Substitutions in an antibody Fv against a Rho-binding antiterminator

Target, a Rho-binding antiterminator from Cyanobacteriota (possibly one domain of it): MDDYYLVDCGFHDQLEALATLRQICQISYRTVTGEVVEVQDQIVDVYAANHADFLKLKNGTEIRLDRLISVNGNPTRLAS

Starting antibody Fv: VH: EVQLQQSGTVLARPGASVKMSCEASGYTFTDHWMHWVKQRPGQGLEWIGAILLEDGKTSYIQKFKGKAKLTAVTSTTSVYMELSSLTNEDSAVYYCTLEMPQGYLPYWGQGTLVTVSA VL: EIVLTQSPVTLSVTPGDSVSLSCRASRDIKVLFHWFQQTSHESPRLLIKYMKLLASGIPSRFSGSGSGTDFTLSINSVETEDFGMYFCQQDLTRPWTFGGGTKLEIK

Computed backbone of the complex, before any changes:
């Protein structure tokens, strides 16, 4: 069983808007190995799977939303 | 709510070893790192290293390689730290703290006091 | 290894005063920067995550700001429970590092 922390609703809506607009975003996230990764790419999908939410980048990278650090310099929030 | 319960105070002689524990209760996060932090009396916080609960992968600051050994028991969500070849410099409070998936450290154990004296 | 330098070492104030604590990083650490409070004989308590986001349960009199290498914790109208130690921390790269601390004490 995976423990997944929901992200704030407003932040989730922001991700969906960015995907709809096909904007290139500066995205920072933390890998399971503890590394911080930065990438500039388009969000092409925001979806739910396996009791968690994900985003998919144009380059094929999939990121679980509770591992996001920031998008376009704005830190992410988990739902309270 | 996640809670981290650490083992009790240790009184040890120079040259001995100590093994302390940190047990998580509430939710269990196997894809998360458990970190260990040292605090000498009246001093600041020093990162020792971390262990990934999923597979036992470890990371240490160079100073603690060979000094500290982290192990994990995933079936009970317990993490252990063994300190070897104790000296007075090892007298400190040692905290375990659980990393959230994106980073940052909201959950801390109560600390284990280690006192090393002749 | 990223060095965090806190100033001042000690800050003496009267309850009701507003104060700022500084932390400087030896390199750009972006938003991967956090503040902790530690009162006597207790574990560190997360105050601010990612430079400016309040942690759960932290009163709004606390706030954080910064610019990648220079970070500030502000306390608007210090309360008696605020006296204690404050530490900054970075988690951009391992080894993770903490500042040396600022003691907030009653004047």
């Amino acid at each position: 069983m995976d423990d997944y922390y929901l992200v704030d609703c407003g932040f989730h809506d922001q991700l969906e808007a960015l995907a709809t607009l096909r904007q290139i975003c500066q995205i920072s996230y933390r890998t399971v190995t503890g590394e911080v990764v930065e990438v500039q790419d388009q969000i092409v999908d925001v979806y739910a799977a396996n009791h968690a939410d994900f985003l998919k980048l144009k380059n094929g990278t999939e990121i679980r939303l509770d591992r996001l650090i920031s998008v376009n310099g704005n830190p992410t929030r988990l739902a309270s | 709510e996640v809670q981290l319960q650490q083992s009790g105070t240790v009184l040890a002689r120079p040259g001995a070893s100590v093994k302390m524990s940190c047990e998580a209760s509430g939710y269990t996060f196997t894809d998360h790192w458990m970190h260990w932090v040292k605090q000498r009396p009246g001093q600041g916080l020093e990162w020792i290293g971390a262990i990934l609960l999923e597979d036992g992968k470890t990371s240490y600051i160079q100073k603690f390689k060979g000094k500290a050994k982290l192990t994990a028991v995933t079936s009970t969500t317990s993490v252990y730290m063994e300190l070897s070849s104790l000296t007075n410099e090892d007298s400190a409070v040692y905290y375990c703290t659980l990393e959230m998936p994106q980073g940052y450290l909201p959950y801390w154990g109560q600390g284990t006091l280690v006192t090393v004296s002749a | 290894e990223i060095v965090l330098t806190q100033s001042p070492v000690t800050l003496s104030v009267t309850p009701g005063d507003s104060v700022s604590l500084s932390c400087r990083a030896s390199r750009d650490i972006k938003v991967l920067f956090h503040w902790f409070q530690q009162t006597s004989h207790e574990s560190p308590r997360l105050l601010i995550k990612y430079m400016k986001l309040l942690a759960s349960g932290i009163p709004s009199r606390f706030s954080g700001s910064g610019s990648g290498t220079d970070f500030t914790l502000s306390i608007n109208s210090v309360e008696t429970e605020d006296f204690g130690m404050y530490f900054c921390q970075q988690d951009l790269t391992r080894p993770w590092t903490f500042g040396g601390g600022t003691k907030l004490e009653i004047k």

Heavy-chain residues carry the prefix H: and light-chain residues L:, while unprefixed residues belong to the target. Numbering runs sequentially along each chain. All structures and outcomes here are model predictions rather than experimental measurements.

The site includes the target's N-terminal loop around Tyr5, strand residues such as Arg30, Val36, Glu38, Arg64 and Ile69, helical Asp66 and Arg67, and a loop around Pro75. At the start, CDR-H3 lies against Tyr5, Asp66 and Arg67. H:Asp31 forms salt bridges with Arg64 and Arg67, while H:Glu99 and L:Asp91 pair with Arg30. The light chain also covers Val36, Ile69 and Pro75.

Step 1. What happens when H:Asp55Asn in CDR-H2 is combined with L:Leu92Lys in CDR-L3? Result: predicted affinity is about the same, and the starting design is retained. Neither residue at H:55 makes a steady target contact. L:Leu92 packs against Val36, whereas the lysine only grazes Val36 and Glu38, forming no salt bridge. H:Gln102 also loses its hydrogen bond to Thr76, and L:Lys30 its packing on Glu38, apparently at little net cost.

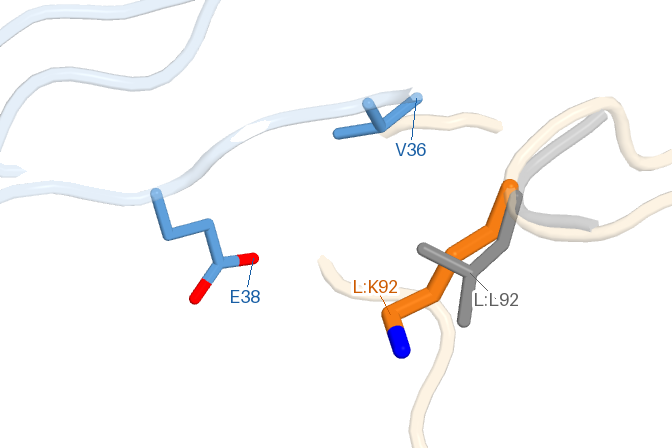
L:Leu92Lys beside Val36 and Glu38, with the old side chain in gray, the new one in orange and target residues in blue. The close-ups each come from a single predicted structure, whose polar contacts are dashed; the text follows the consensus of the predictions, so the two can differ.

Step 2. How does the design fare with H:Met100Lys in CDR-H3? Result: predicted affinity rises, and this becomes the best design so far. Lysine packs on Tyr5 as methionine does, while the H:Glu99 salt bridge to Arg30 and the H:Gln102 hydrogen bond to Thr76 disappear. These contacts do not explain the gain. A positive charge may suit the acidic N-terminal region, though the lysine shows no salt bridge.

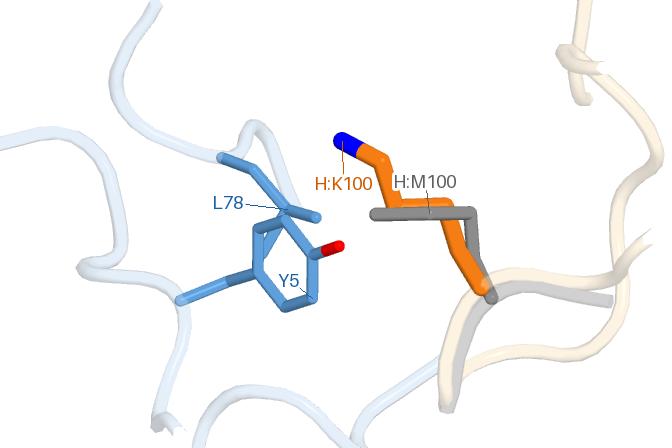
H:Met100Lys with the target's Tyr5 and Leu78.

Step 3. What does L:Leu32Pro do in CDR-L1? Result: the variant ranks lower and is dropped. Leucine rests on Val36 and Ile69, but proline only brushes Arg30 and Ile69. New packing by L:Val31 on Ile69 and Ser70, and by H:Gln102 on Asp66, does not compensate. Proline restricts the backbone and lacks an amide hydrogen, so it may distort the loop.

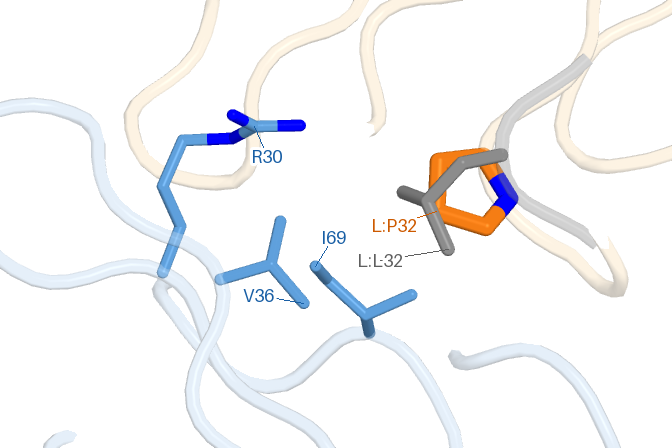
L:Leu32Pro with the target's Arg30, Val36 and Ile69.

Step 4. What follows from H:Lys100Asn in CDR-H3? Result: this is a poorer predicted binder, so lysine stays. Asparagine still packs on Tyr5. H:Gln102 regains its bond to Thr76 and L:Val31 meets Pro75, but H:Pro101 stops packing on Arg67. Since methionine, lysine and asparagine all reach Tyr5, lysine's advantage may lie in combining length with positive charge.

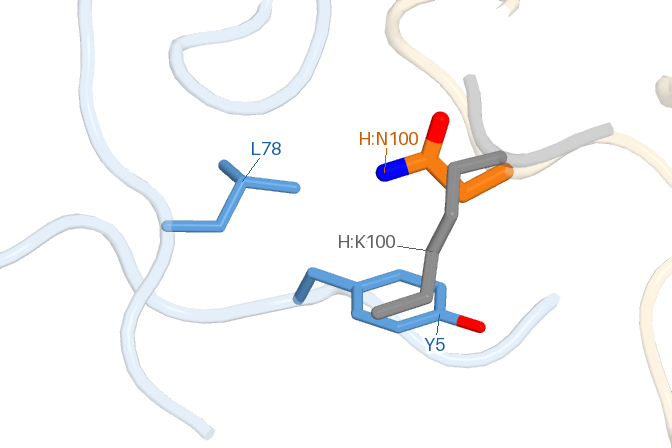
H:Lys100Asn with the target's Tyr5 and Leu78.

Step 5. What is the effect of H:Asp31Tyr in CDR-H1 together with L:Arg94Thr in CDR-L3? Result: predicted affinity falls sharply, and neither substitution is kept. H:Asp31 forms salt bridges with Arg64 and Arg67, although it also lies against the like-charged Asp2. Tyrosine retains only a backbone hydrogen bond to Arg67. Threonine at L:94 loses the arginine's faint contact with Thr33 and Gly34. The missing salt bridges are a likely cause, but the two substitutions are not separated here.

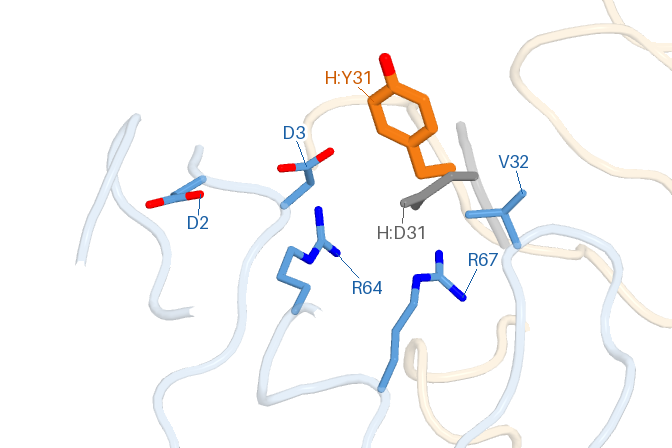
H:Asp31Tyr with the target's Asp2, Asp3, Val32, Arg64 and Arg67.

Step 6. How do L:Leu32Val in CDR-L1 and L:Leu54Ser in CDR-L2 affect the design? Result: it ranks about level with the best design so far, which stays in place. Valine gives up the packing on Val36 and Ile69 for light contact with Arg30 and Ile69, and L:Val31 gains Pro75. L:54 has no steady target contact in either form. Leucine's packing thus seems dispensable, which points to proline's backbone effects as the problem in step 3.

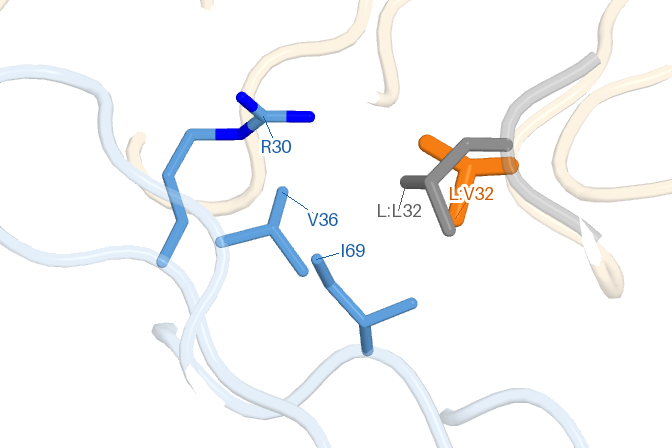
L:Leu32Val with the target's Arg30, Val36 and Ile69.

Step 7. What comes of H:Tyr104Leu in CDR-H3? Result: by the model, the variant is far less likely to bind, and it is discarded. Tyrosine packs on Leu78, while leucine has no steady contact with the target. Hydrophobicity alone appears insufficient here. The larger, flat ring probably supplies the reach, and may also support the loop.

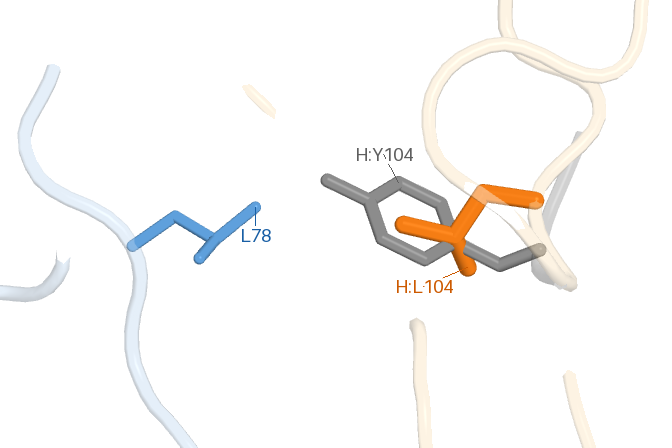
H:Tyr104Leu with the target's Leu78.

Step 8. What if H:Asp31Tyr is paired with L:Leu92Tyr? Result: the design ranks lower, and both are set aside. H:Tyr31 packs on Val32 and keeps the backbone bond to Arg67, but the salt bridges are again gone. L:Tyr92 only skims Val36 and Glu38, while H:Gln102 gains packing on Asp66. Both variants with H:Tyr31 fare worse, suggesting that the arginine pair favors an acidic partner, though neither isolates the substitution.

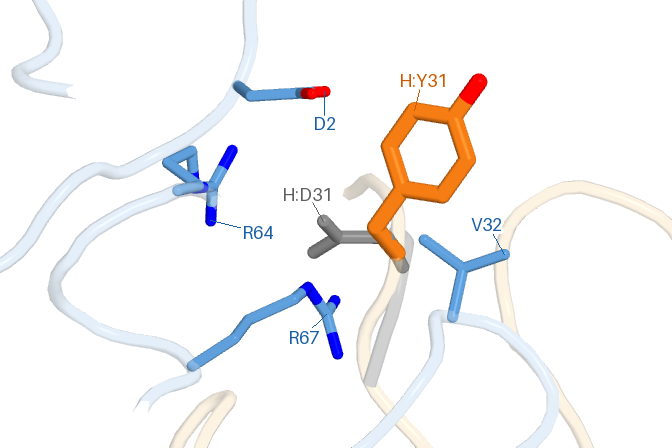
H:Asp31Tyr with the target's Asp2, Val32, Arg64 and Arg67.

Step 9. How does H:Tyr107Met in CDR-H3 compare with the best design so far? Result: predicted affinity falls, and tyrosine is retained. Its marginal contact with Tyr5 is lost, while the H:Glu99 salt bridge to Arg30 returns. So small a contact hardly explains the decline; the ring may help shape the base of the loop.

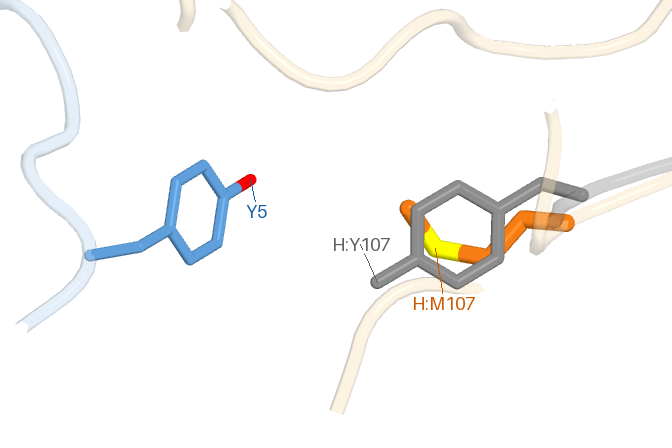
H:Tyr107Met with the target's Tyr5.

Step 10. What happens with H:Gly103Ile in CDR-H3 and L:Arg94Phe in CDR-L3? Result: this is a much poorer predicted binder and goes no further. Beforehand, H:Gly103 lightly touches Arg30, and L:Arg94 grazes Thr33 and Gly34. The variant cannot be placed reliably on the target, so its contacts are unknown. A branched side chain in place of glycine could crowd the interface or strain the loop, but the phenylalanine could also be responsible.

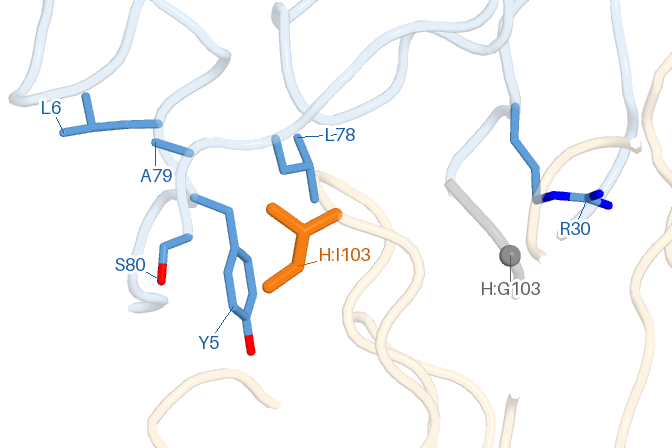
H:Gly103Ile, laid onto the earlier design's pose, with the target's Tyr5, Leu6, Arg30, Leu78, Ala79 and Ser80.

Step 11. What do H:Tyr104Glu in CDR-H3 and L:Val31Thr in CDR-L1 do together? Result: the model finds binding less likely, and neither is carried forward. Glutamate loses the packing on Leu78, and threonine loses valine's slight contacts with Ile69, Ser70 and Gly73. H:Glu99 regains its salt bridge to Arg30. The decline fits a preference for the ring at H:104, as in step 7, although L:31 may contribute.

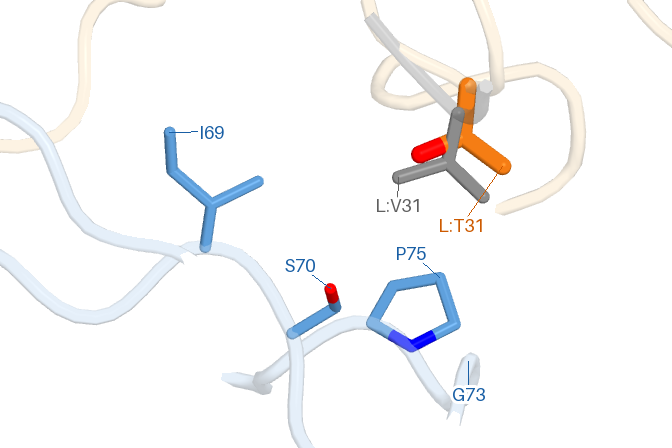
L:Val31Thr with the target's Ile69, Ser70, Gly73 and Pro75.

Step 12. How does H:Asp55Asn fare alongside L:Trp96Tyr in CDR-L3? Result: the variant ranks higher and, with both substitutions, becomes the best design so far. H:55 still makes no steady target contact. Tryptophan at L:96 only brushes Arg30, whereas tyrosine forms a hydrogen bond with it. A hydroxyl is a suitable partner for arginine, so this bond plausibly explains the gain, but the tyrosine is not tested alone.

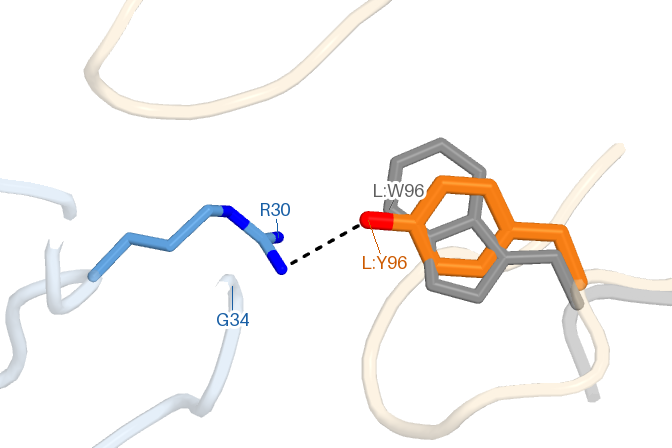
L:Trp96Tyr with the target's Arg30 and Gly34.

Step 13. What is the effect of L:Leu32Asp in CDR-L1 with L:Leu92Arg in CDR-L3? Result: predicted affinity rises, and both substitutions join the best design so far. The aspartate trades leucine's packing for light contact with Arg30, Val36 and Ile69. The arginine leaves Val36 to pack on Glu38 and form a salt bridge with it, replacing the one from L:Lys30. Elsewhere, H:His32 hydrogen-bonds to Tyr5, H:Glu99 pairs with Arg30 again, and H:Gln102 packs on Leu68. Better charge matching may account for the gain, with arginine engaging Glu38 where lysine in step 1 does not. Neither substitution can be credited alone.

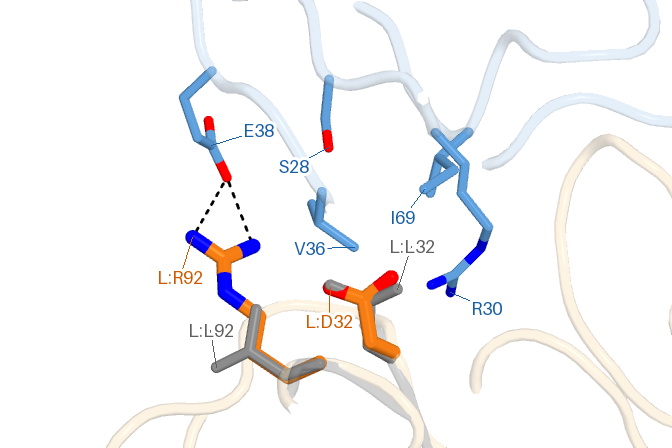
L:Leu32Asp and L:Leu92Arg with the target's Ser28, Arg30, Val36, Glu38 and Ile69.

Step 14. What does H:Pro101Tyr do in CDR-H3? Result: the design ranks far lower, so proline stays. Proline packs on Tyr5, Asp66 and Arg67; tyrosine keeps the latter two and reaches Asp3 and Arg64, but leaves Tyr5. H:Asp31 gains a backbone bond to Arg67, and L:Asp91 packs on Arg30. However, the H:His32 bond to Tyr5, the H:Glu99 salt bridge and the H:Gln102 packing on Ile69 all vanish. The compact, rigid proline probably holds the loop in a shape that serves its neighbors.

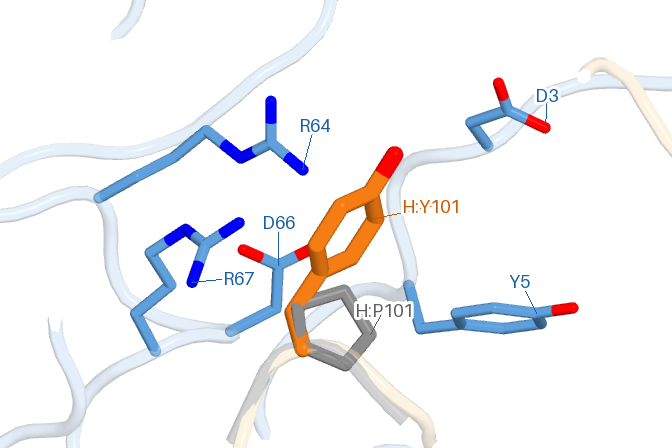
H:Pro101Tyr with the target's Asp3, Tyr5, Arg64, Asp66 and Arg67.

Step 15. What follows from H:Leu52Ile in CDR-H2 with L:Tyr50Lys in CDR-L2? Result: predicted affinity drops steeply, and both are rejected. H:Leu52 has only a glancing contact with Val32, while L:Tyr50 packs on Ile69 and Pro75. The model gives no dependable arrangement for the new complex. Putting a charge in place of the ring on this nonpolar patch seems the likelier cause, though the isoleucine cannot be excluded.

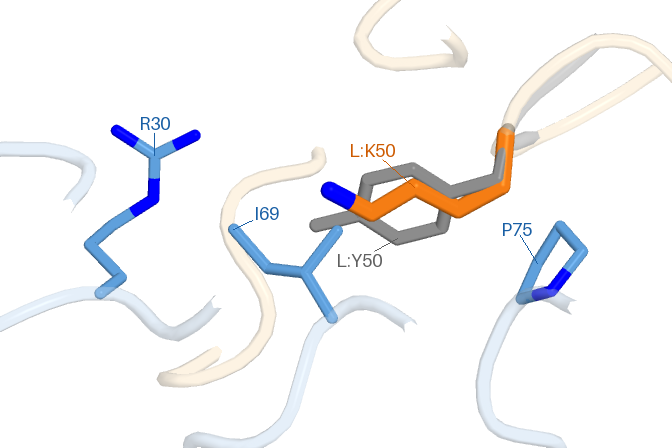
L:Tyr50Lys, laid onto the earlier design's pose, with the target's Arg30, Ile69 and Pro75.

The best design overall comes from step 13 and carries H:Asp55Asn, H:Met100Lys, L:Leu32Asp, L:Trp96Tyr and L:Leu92Arg. It is a far better predicted binder than the start, and its interface is modelled with confidence.

Final sequence: VH: EVQLQQSGTVLARPGASVKMSCEASGYTFTDHWMHWVKQRPGQGLEWIGAILLENGKTSYIQKFKGKAKLTAVTSTTSVYMELSSLTNEDSAVYYCTLEKPQGYLPYWGQGTLVTVSA VL: EIVLTQSPVTLSVTPGDSVSLSCRASRDIKVDFHWFQQTSHESPRLLIKYMKLLASGIPSRFSGSGSGTDFTLSINSVETEDFGMYFCQQDRTRPYTFGGGTKLEIK

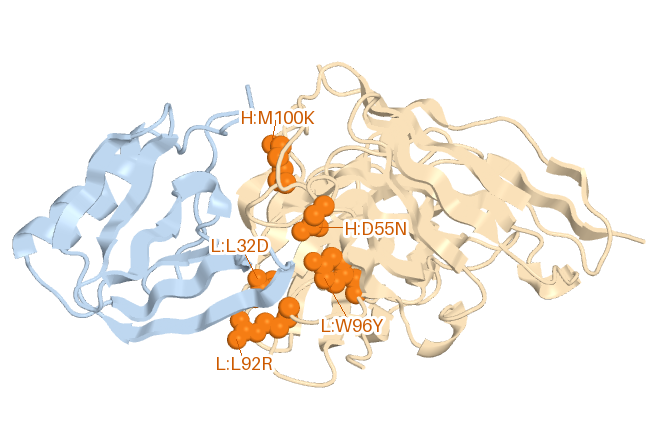
The whole final complex, with the target in pale blue, the binder in pale orange and side chains that differ from the start as orange spheres.

For this target, the predictions favor a binder that matches its exposed charges: acidic H:Asp31 facing Arg64 and Arg67, L:Arg92 facing Glu38, and H:Glu99, L:Asp91 and the hydrogen-bonding L:Tyr96 around Arg30. In CDR-H3 they favor a long, basic side chain at H:100 against Tyr5, proline at H:101 and tyrosine at H:104 against Leu78. H:Gln102, never substituted, lies centrally and hydrogen-bonds to Arg30, Asp66, Leu68 and Thr76. The nonpolar patch of Ile69 and Pro75 appears to suit the ring of L:Tyr50, while L:32 need not be hydrophobic.

The predictions argue against proline at L:32, asparagine at H:100, tyrosine at H:101, leucine at H:104 and methionine at H:107. With less certainty, because these come only in pairs, they also disfavor removing the acid at H:31, adding bulk at H:103, replacing L:Arg94 and placing a positive charge at L:50.